Nanobody substitutions against 1-deoxy-D-xylulose 5-phosphate synthase

A tyrosine on an accessible β-strand marks this site on 1-deoxy-D-xylulose 5-phosphate synthase from Lactobacillales. Helices and loops flank the strand, and the nanobody's CDR3 runs along its edge. Every structure and outcome here is computed by a predictive model, and no binding has been measured.

Target sequence: MTQKGSKVAIFGLGNFYALAEEVAKELADKHGITATIVNPKFITGLDEELLDSLAVEHQLVVTLEDGVLEGGYGQMVASYLGDHDLKVQNYGVEKAFHDRYNAQELLAENGISVENIVNNILKNVD

Starting nanobody: QVQLQESGGGLVQTGGSLRLSCKASGRTFSIYNMAWSRQAPGKQREFVASIRSSDGSTYYSGSVKGRFTVSRDNAKETVYLQMNDLKPEDSAVYYCAAIDETYVGRIRISLSYWGRGTQVTVSS

Backbone model:
């Protein structure tokens, strides 16, 4: 956990971590929300202590990843948190072949800006 | 918002079969992709199977492919997991999900609801 906040926790996997930081910055600058930011280390799977701790002050978990969502990190987070009082929103990429990518450019090519992600977050928190 | 209740778990011998059910209540069942995951003691949660609402396409983890079958009955608002040729490593709590999915271009955005799980124990 690289930043502790409230209402929403944003997990940025790999190349998507910088995007998680940009989303958190806009939440703080424009909406007065200090989000929790996590750069999960993919060692053995889920950090269950961290995930359990989020229920106290959070309403939403967002995961950002570049893989297909079936069986991915975001779906396992959603499964683990399923009996917690937390919503989980997963962003993934439909399987496609890419020569190279920048996370913001890839999402922007598909119509997803930082502002779009922030708006989706705001719809799911008080 | 949807509430999910799994059932059909229990004790079964190696090589046996069980069918799990997951009943949904709340919003219209037919719009959700449905999925199963599991967690064994001391292990991480893992994806098992899913079935899409749009065309009924199914997906399976490698560890269960060929042995497990996911299906849905929209009229009964229920998703099923038929588990055949069960092995001790299949012992786990099995969780059902309803997944509200949206696409913007090639980006998938989803919000999911999960049940509380049902225990499956496979004895040697």
């Amino acid at each position: 956990m690289t930043q502790k906040g409230s209402k929403v926790a944003i997990f940025g996997l790999g190349n998507f971590y910088a995007l998680a930081e940009e989303v958190a910055k806009e939440l703080a600058d424009k909406h007065g929300i200090t989000a929790t930011i996590v750069n999960p280390k993919f060692i053995t799977g889920l950090d269950e202590e961290l995930l359990d701790s989020l229920a106290v002050e959070h309403q939403l978990v967002v995961t950002l990843e570049d893989g297909v969502l079936e069986g991915g990190y975001g779906q396992m987070v959603a499964s683990y948190l399923g009996d917690h009082d937390l919503k989980v929103q997963n962003y993934g990429v439909e399987k496609a072949f890419h020569d190279r990518y920048n996370a913001q450019e890839l999402l922007a090519e598909n119509g997803i800006s930082v502002e779009n992600i922030v708006n989706n977050i705001l719809k799911n928190v008080d | 918002q949807v509430q999910l209740q799994e059932s059909g778990g229990g004790l079964v011998q190696t090589g046996g079969s069980l069918r799990l059910s997951c009943k949904a209540s709340g919003r219209t069942f037919s719009i959700y992709n449905m999925a199963w995951s599991r967690q064994a003691p001391g292990k991480q949660r893992e994806f098992v199977a899913s079935i899409r609402s749009s065309d009924g396409s199914t997906y399976y983890s490698g560890s269960v492919k060929g042995r497990f079958t996911v299906s849905r009955d929209n009229a009964k608002e229920t998703v099923y997991l038929q588990m055949n040729d069960l092995k001790p490593e299949d012992s786990a709590v099995y969780y059902c999900a309803a997944i509200d999915e949206t696409y913007v271009g090639r980006i998938r955005i989803s919000l999911s609801y999960w049940g509380r799980g049902t225990q499956v124990t496979v004895s040697s």

Numbering is sequential along each chain and follows no antibody scheme. Target residues are always labelled as such, and all others belong to the binder.

The starting design is the first lead. Its CDR3 residues R106, R108 and S110 pair backbone to backbone with target E94, G92 and N90, while I109 rests on the tyrosine, target Y91. R52 in CDR2 forms a salt bridge with target E70. Framework residues S37, R45 and W114 meet the helix around target S79, and Q39 and Q44 reach target E48 and L46.

1. S110P, in CDR3, is predicted to impair binding severely. In the current lead, the serine's backbone hydrogen-bonds to that of target N90; with proline, the model cannot place the binder reliably. Proline lacks an amide hydrogen and restricts the main chain, so it probably disrupts the strand pairing.

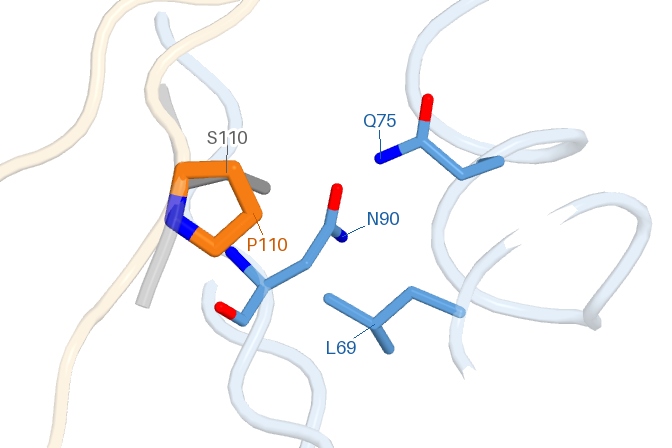
S110P overlaid on the earlier design's pose, with the old side chain gray, the new one orange, and target L69, Q75 and N90 blue. Only one of the repeated predictions is pictured each time, with dashes for its possible hydrogen bonds; the text follows the consensus of the predictions, so the two can differ.

2. With G105P and R106N in CDR3, the modelled interaction gets stronger. G105 grazes target E94 and N110, and proline grazes only the latter. N106 keeps the backbone pairing with target E94 and hydrogen-bonds to target N110, which arginine reached through its backbone. V104 leaves target G111, and W114 leaves target G82. A stiffer loop or the shorter polar side chain could account for the gain, but their effects are not separated. Both substitutions enter the current lead.

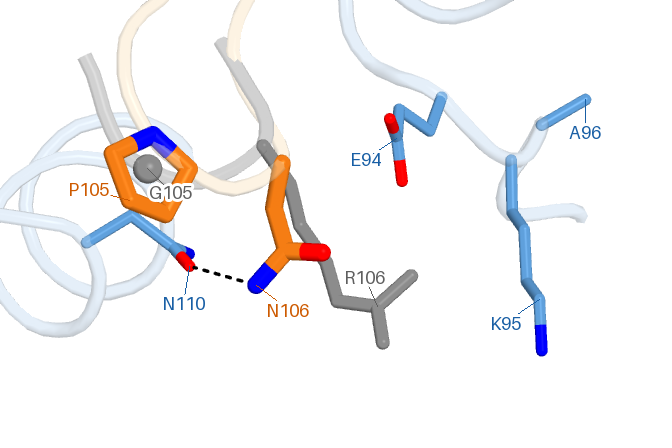
G105P and R106N beside target E94, K95, A96 and N110.

3. R52K in CDR2 and I99Q in CDR3 give a variant that is much less likely to bind, by the model. The lead's R52 pairs with the charge of target E70, and I99 just brushes target Q75. The variant has no dependable placement. Lysine keeps the charge but may miss arginine's reach and hydrogen-bond geometry; alternatively, a polar residue at 99 may unsettle the base of CDR3.

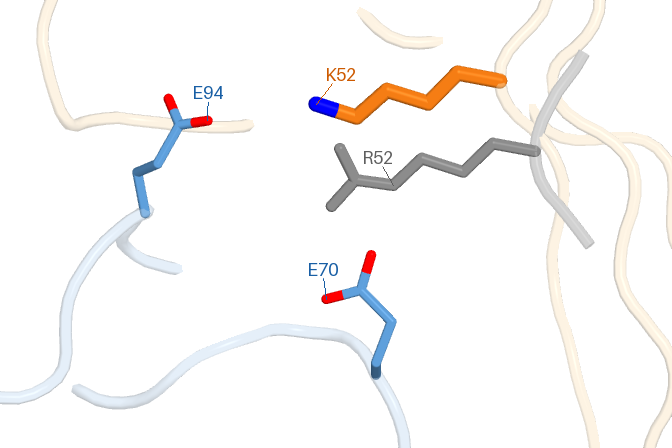
R52K with target E70 and E94.

4. Together, I107E and R108T in CDR3 are predicted to diminish binding sharply. I107 lies against target L107, N110 and I112. R108 contacts target L69, forms a salt bridge with target E70 in this lead, and pairs with the backbone of target G92. No trustworthy complex emerges for the variant. Putting a carboxylate among hydrophobic groups and removing a positive charge beside a glutamate are both plausible causes.

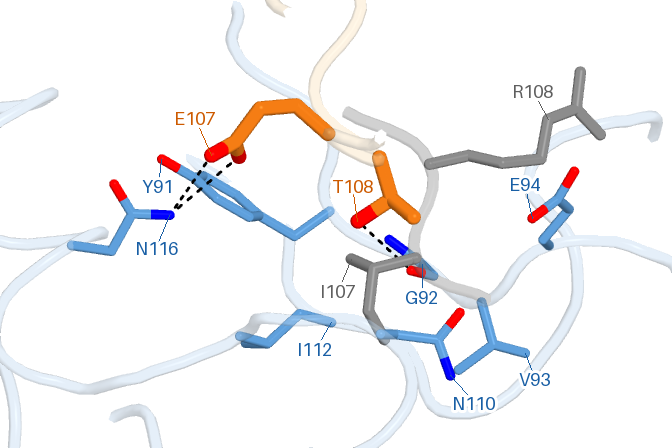
I107E and R108T near target Y91, G92, E94, N110 and I112.

5. I107L, in CDR3, outperforms the current lead in silico. The side chain moves from target L107, N110 and I112 to target F16 and I117. The gain comes even though V104 loses target I112 and N106 loses its hydrogen bonds to target E94 and N110. Leucine branches farther from the backbone than isoleucine, which may let it fit this hydrophobic patch better. The substitution is carried forward.

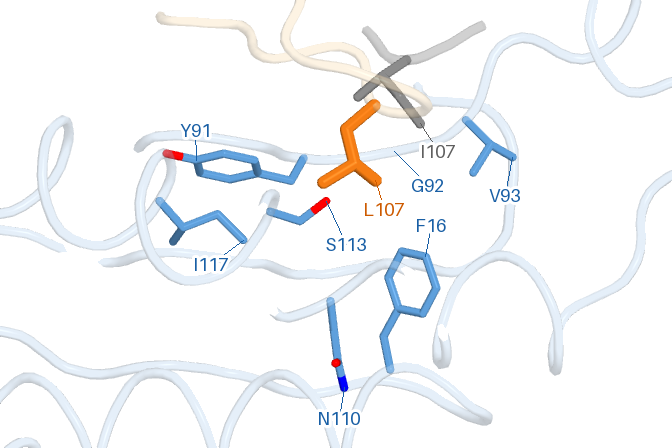
I107L among target F16, Y91, V93, N110 and I117.

6. V104W and N106I, both in CDR3, are predicted to boost binding greatly. Valine meets only target N116, whereas tryptophan spreads across target I112, N116, I117 and N120. Asparagine skims target V93, while isoleucine settles against target L106, L107 and N110. Nearby, P105 gains target I112, binder L107 gains target L107, and I109 gains target Q89. Broader nonpolar coverage of the helical surface is the likely reason, though neither substitution can be credited alone. This variant becomes the current lead.

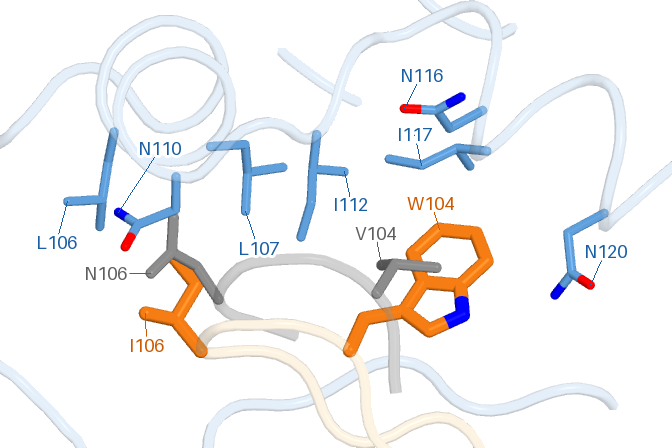
V104W and N106I with target L106, L107, N110, I112, N116, I117 and N120.

7. With S112Y, near the end of CDR3, the modelled interaction gets much weaker. Serine makes only glancing contact with target A78 and V88; tyrosine packs against the former and pairs its backbone with the latter. I106 also gains a backbone bond to target E94, and W114 regains target G82. However, S37, Q39 and Q44 lose their respective contacts with target M76, E48 and G45. The bulky ring may shift the binder, improving the local fit at the framework's expense.

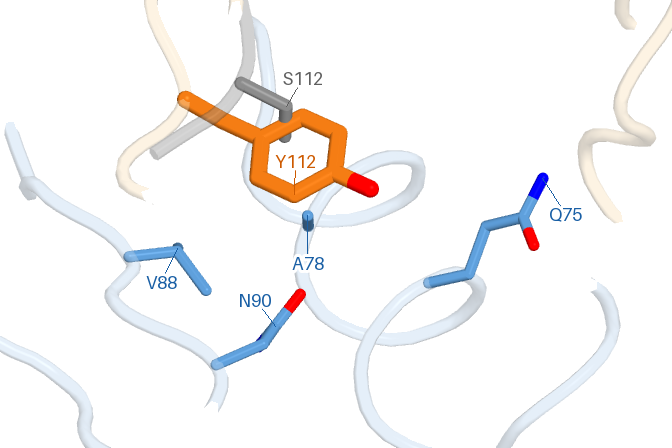
S112Y beside target Q75, A78, V88 and N90.

8. R108S, in CDR3, underperforms in silico by a wide margin. In the current lead, arginine lies against target L69 and E94, forms salt bridges with target E70 and E94, and pairs with the backbone of target G92. The serine variant cannot be positioned with confidence. Serine could in principle keep the backbone bond, so the loss points to the long, positively charged side chain.

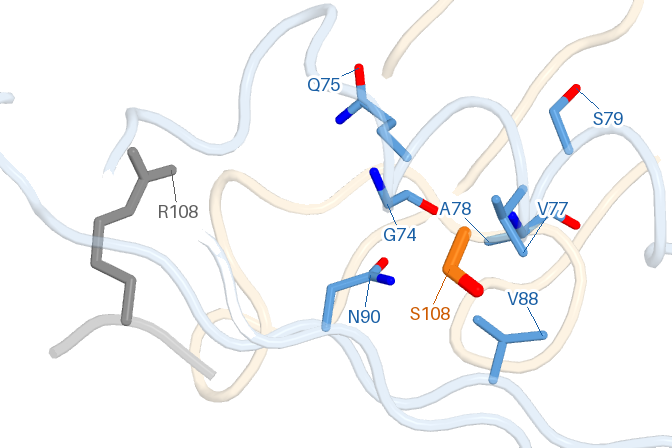
R108S overlaid on the earlier design's pose, with target Q75, A78, S79, V88 and N90.

9. The pairing of Y59N in CDR2 with I109V in CDR3 is predicted to impair binding heavily. Y59 leans on target E70, while asparagine finds no lasting partner. Valine keeps target Y91 but gives up target Q89. Also lost are the R52 salt bridge to target E94, the Q39 bond to target E48 and the S37 contact with target M76. New contacts of W104, I106 and W114 with target Y91, E94 and G82, respectively, do not compensate. Either smaller side chain could be loosening the fit.

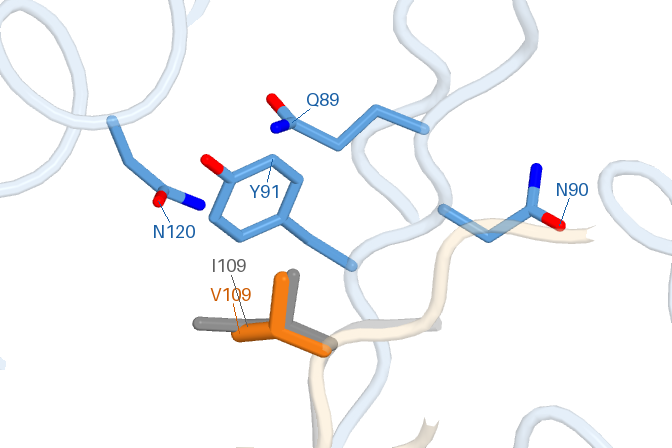
I109V with target Q89, N90, Y91 and N120.

10. S110T and L111I, in CDR3, make the nanobody less likely to bind, by the model. Threonine keeps the backbone pairing with target N90, adds a side-chain hydrogen bond to it and touches target L69. Isoleucine contacts target Q89 as leucine does, and E101 no longer sits close to the like charge of target E70. These changes look favorable and do not explain the decline.

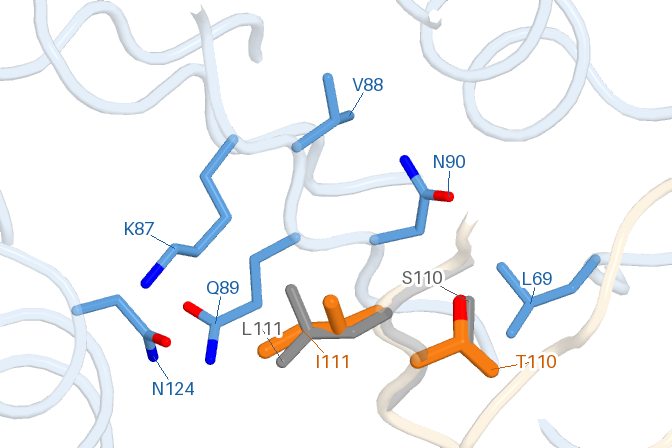
S110T and L111I near target L69, V88, Q89, N90 and N124.

11. P105Y, in CDR3, is predicted to diminish binding. Proline rests on target I112, and tyrosine keeps that contact while adding target N110. The contacts offer no reason for the loss. Proline's restraint on the loop may be worth more than the extra surface.

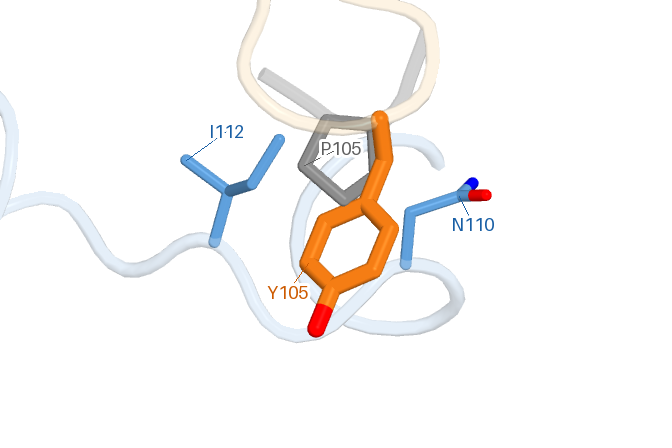
P105Y beside target N110 and I112.

12. After S53L in CDR2 and I99T in CDR3, the modelled interaction gets far weaker. S53 has no persistent contact in the lead, and I99 only skims target Q75, yet the variant's placement is unreliable. Direct contacts explain little here. As in variant 3, a more polar residue at 99 might disturb the support for CDR3, but a second substitution clouds both cases.

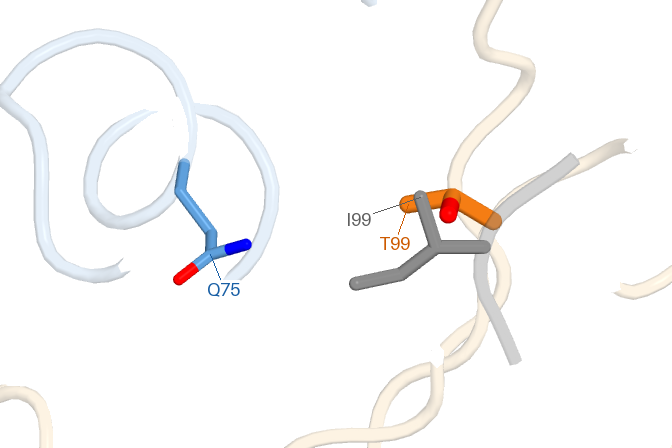
I99T overlaid on the earlier design's pose, with target Q75.

13. The CDR3 variant carrying W104L and I106R underperforms badly in silico. Tryptophan's coverage of target I112, N116, I117 and N120 shrinks to a faint touch on target N116. Position 106 trades packing against target L106, L107 and N110 for contact and a salt bridge with target E109. P105, L107 and I109 also lose the contacts they gained in variant 6. The new charge pair seems a poor exchange for so much packing.

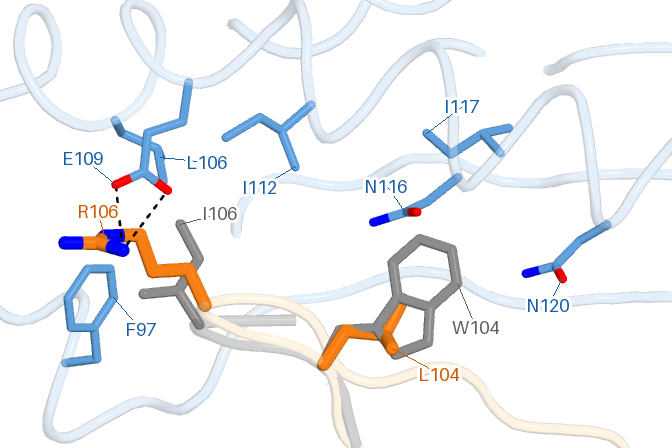
W104L and I106R with target L106, E109, I112, N116, I117 and N120.

14. S53W in CDR2 and W104T in CDR3 leave the binder far less likely to bind, by the model. Neither serine nor tryptophan at 53 engages the target steadily, and T104 loses the whole patch around target I112 and I117. P105 and I109 come away from target I112 and Q89. Y103 picks up target E94 and E101 moves clear of target E70, without rescuing the variant. Removal of the ring at 104 is the likelier cause, although it is not tested alone.

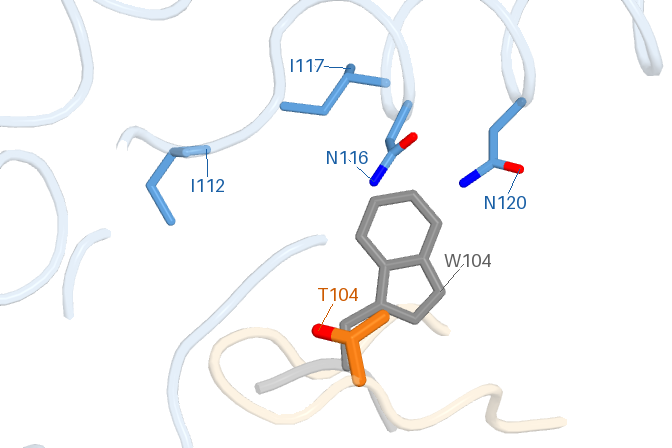
W104T near target I112, N116, I117 and N120.

15. Combining S110T with S112G in CDR3 is predicted to impair binding greatly. In the lead, S110 pairs with the backbone of target N90, and S112 lightly touches target A78 and V88. The model finds no convincing arrangement for the variant. Threonine preserves the pairing in variant 10, so glycine's flexibility, alone or together with threonine, may be loosening this segment.

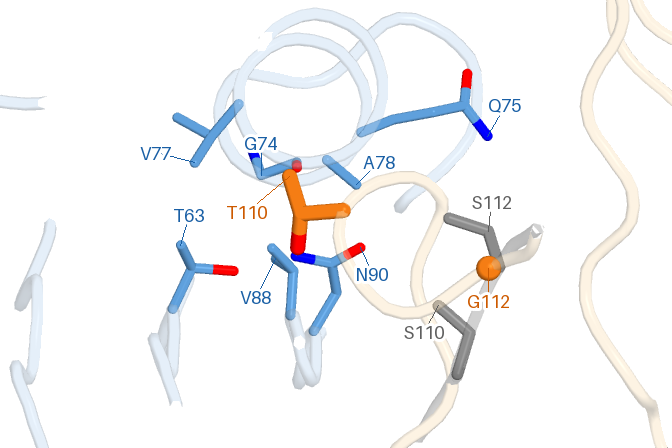
S110T and S112G overlaid on the earlier design's pose, with target Q75, A78, V88 and N90.

16. With R108Y in CDR3, the modelled interaction gets much weaker. Arginine bridges target E70 and E94 while contacting target L69 and G92, whereas the tyrosine variant has no reliable bound position. A large aromatic side chain fares poorly here, as the small serine does, which suggests that charge and flexible reach matter more than bulk.

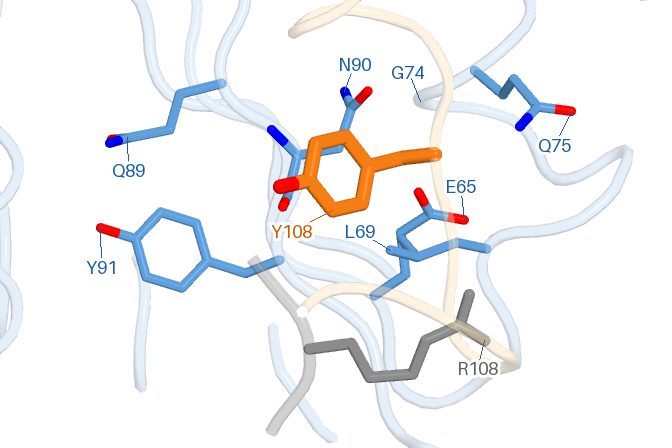
R108Y overlaid on the earlier design's pose, with target E65, L69, Q75, N90 and Y91.

The best design overall is variant 6, which differs from the start by V104W, G105P, R106I and I107L. It far outperforms the starting nanobody in silico, and its interface is predicted with confidence.

Final nanobody: QVQLQESGGGLVQTGGSLRLSCKASGRTFSIYNMAWSRQAPGKQREFVASIRSSDGSTYYSGSVKGRFTVSRDNAKETVYLQMNDLKPEDSAVYYCAAIDETYWPILRISLSYWGRGTQVTVSS

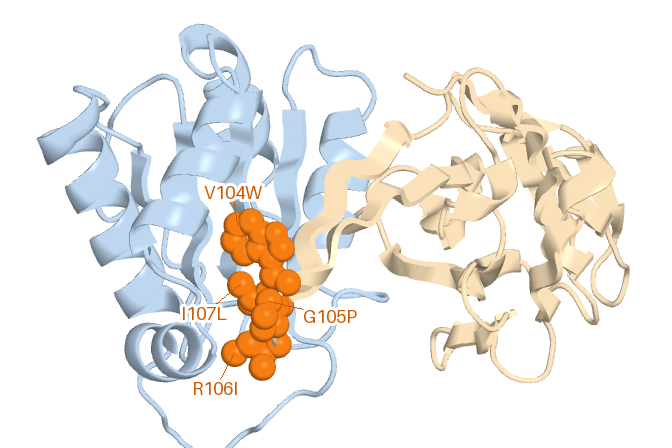
The whole final complex, with the target pale blue, the binder pale orange and the side chains that differ from the start as orange spheres.

The predictions favor a binder whose CDR3 pairs with the target strand and covers the neighboring helical surface with nonpolar side chains. That means a large aromatic at 104 over target I112 and I117, proline at 105, a branched hydrophobic residue at 106 against target L106 and L107, and leucine at 107 reaching target F16. Along the strand, the preferred residues are arginine at 108 for target E70 and E94, isoleucine at 109 over target Q89 and Y91, and serine at 110, whose backbone pairs with target N90. R52 and Y59 also engage target E70, while the framework holds the region around target E48, M76 and S79.

The model disfavors proline at 110, a neutral replacement for R108, and tyrosine at 105 or 112. Paired substitutions also argue, less directly, against shrinking 104 or 109, placing a charge at 106 or 107, making 99 polar, or putting glycine at 112. Added local contacts are not enough to improve predicted binding, particularly when the framework loses contacts in exchange.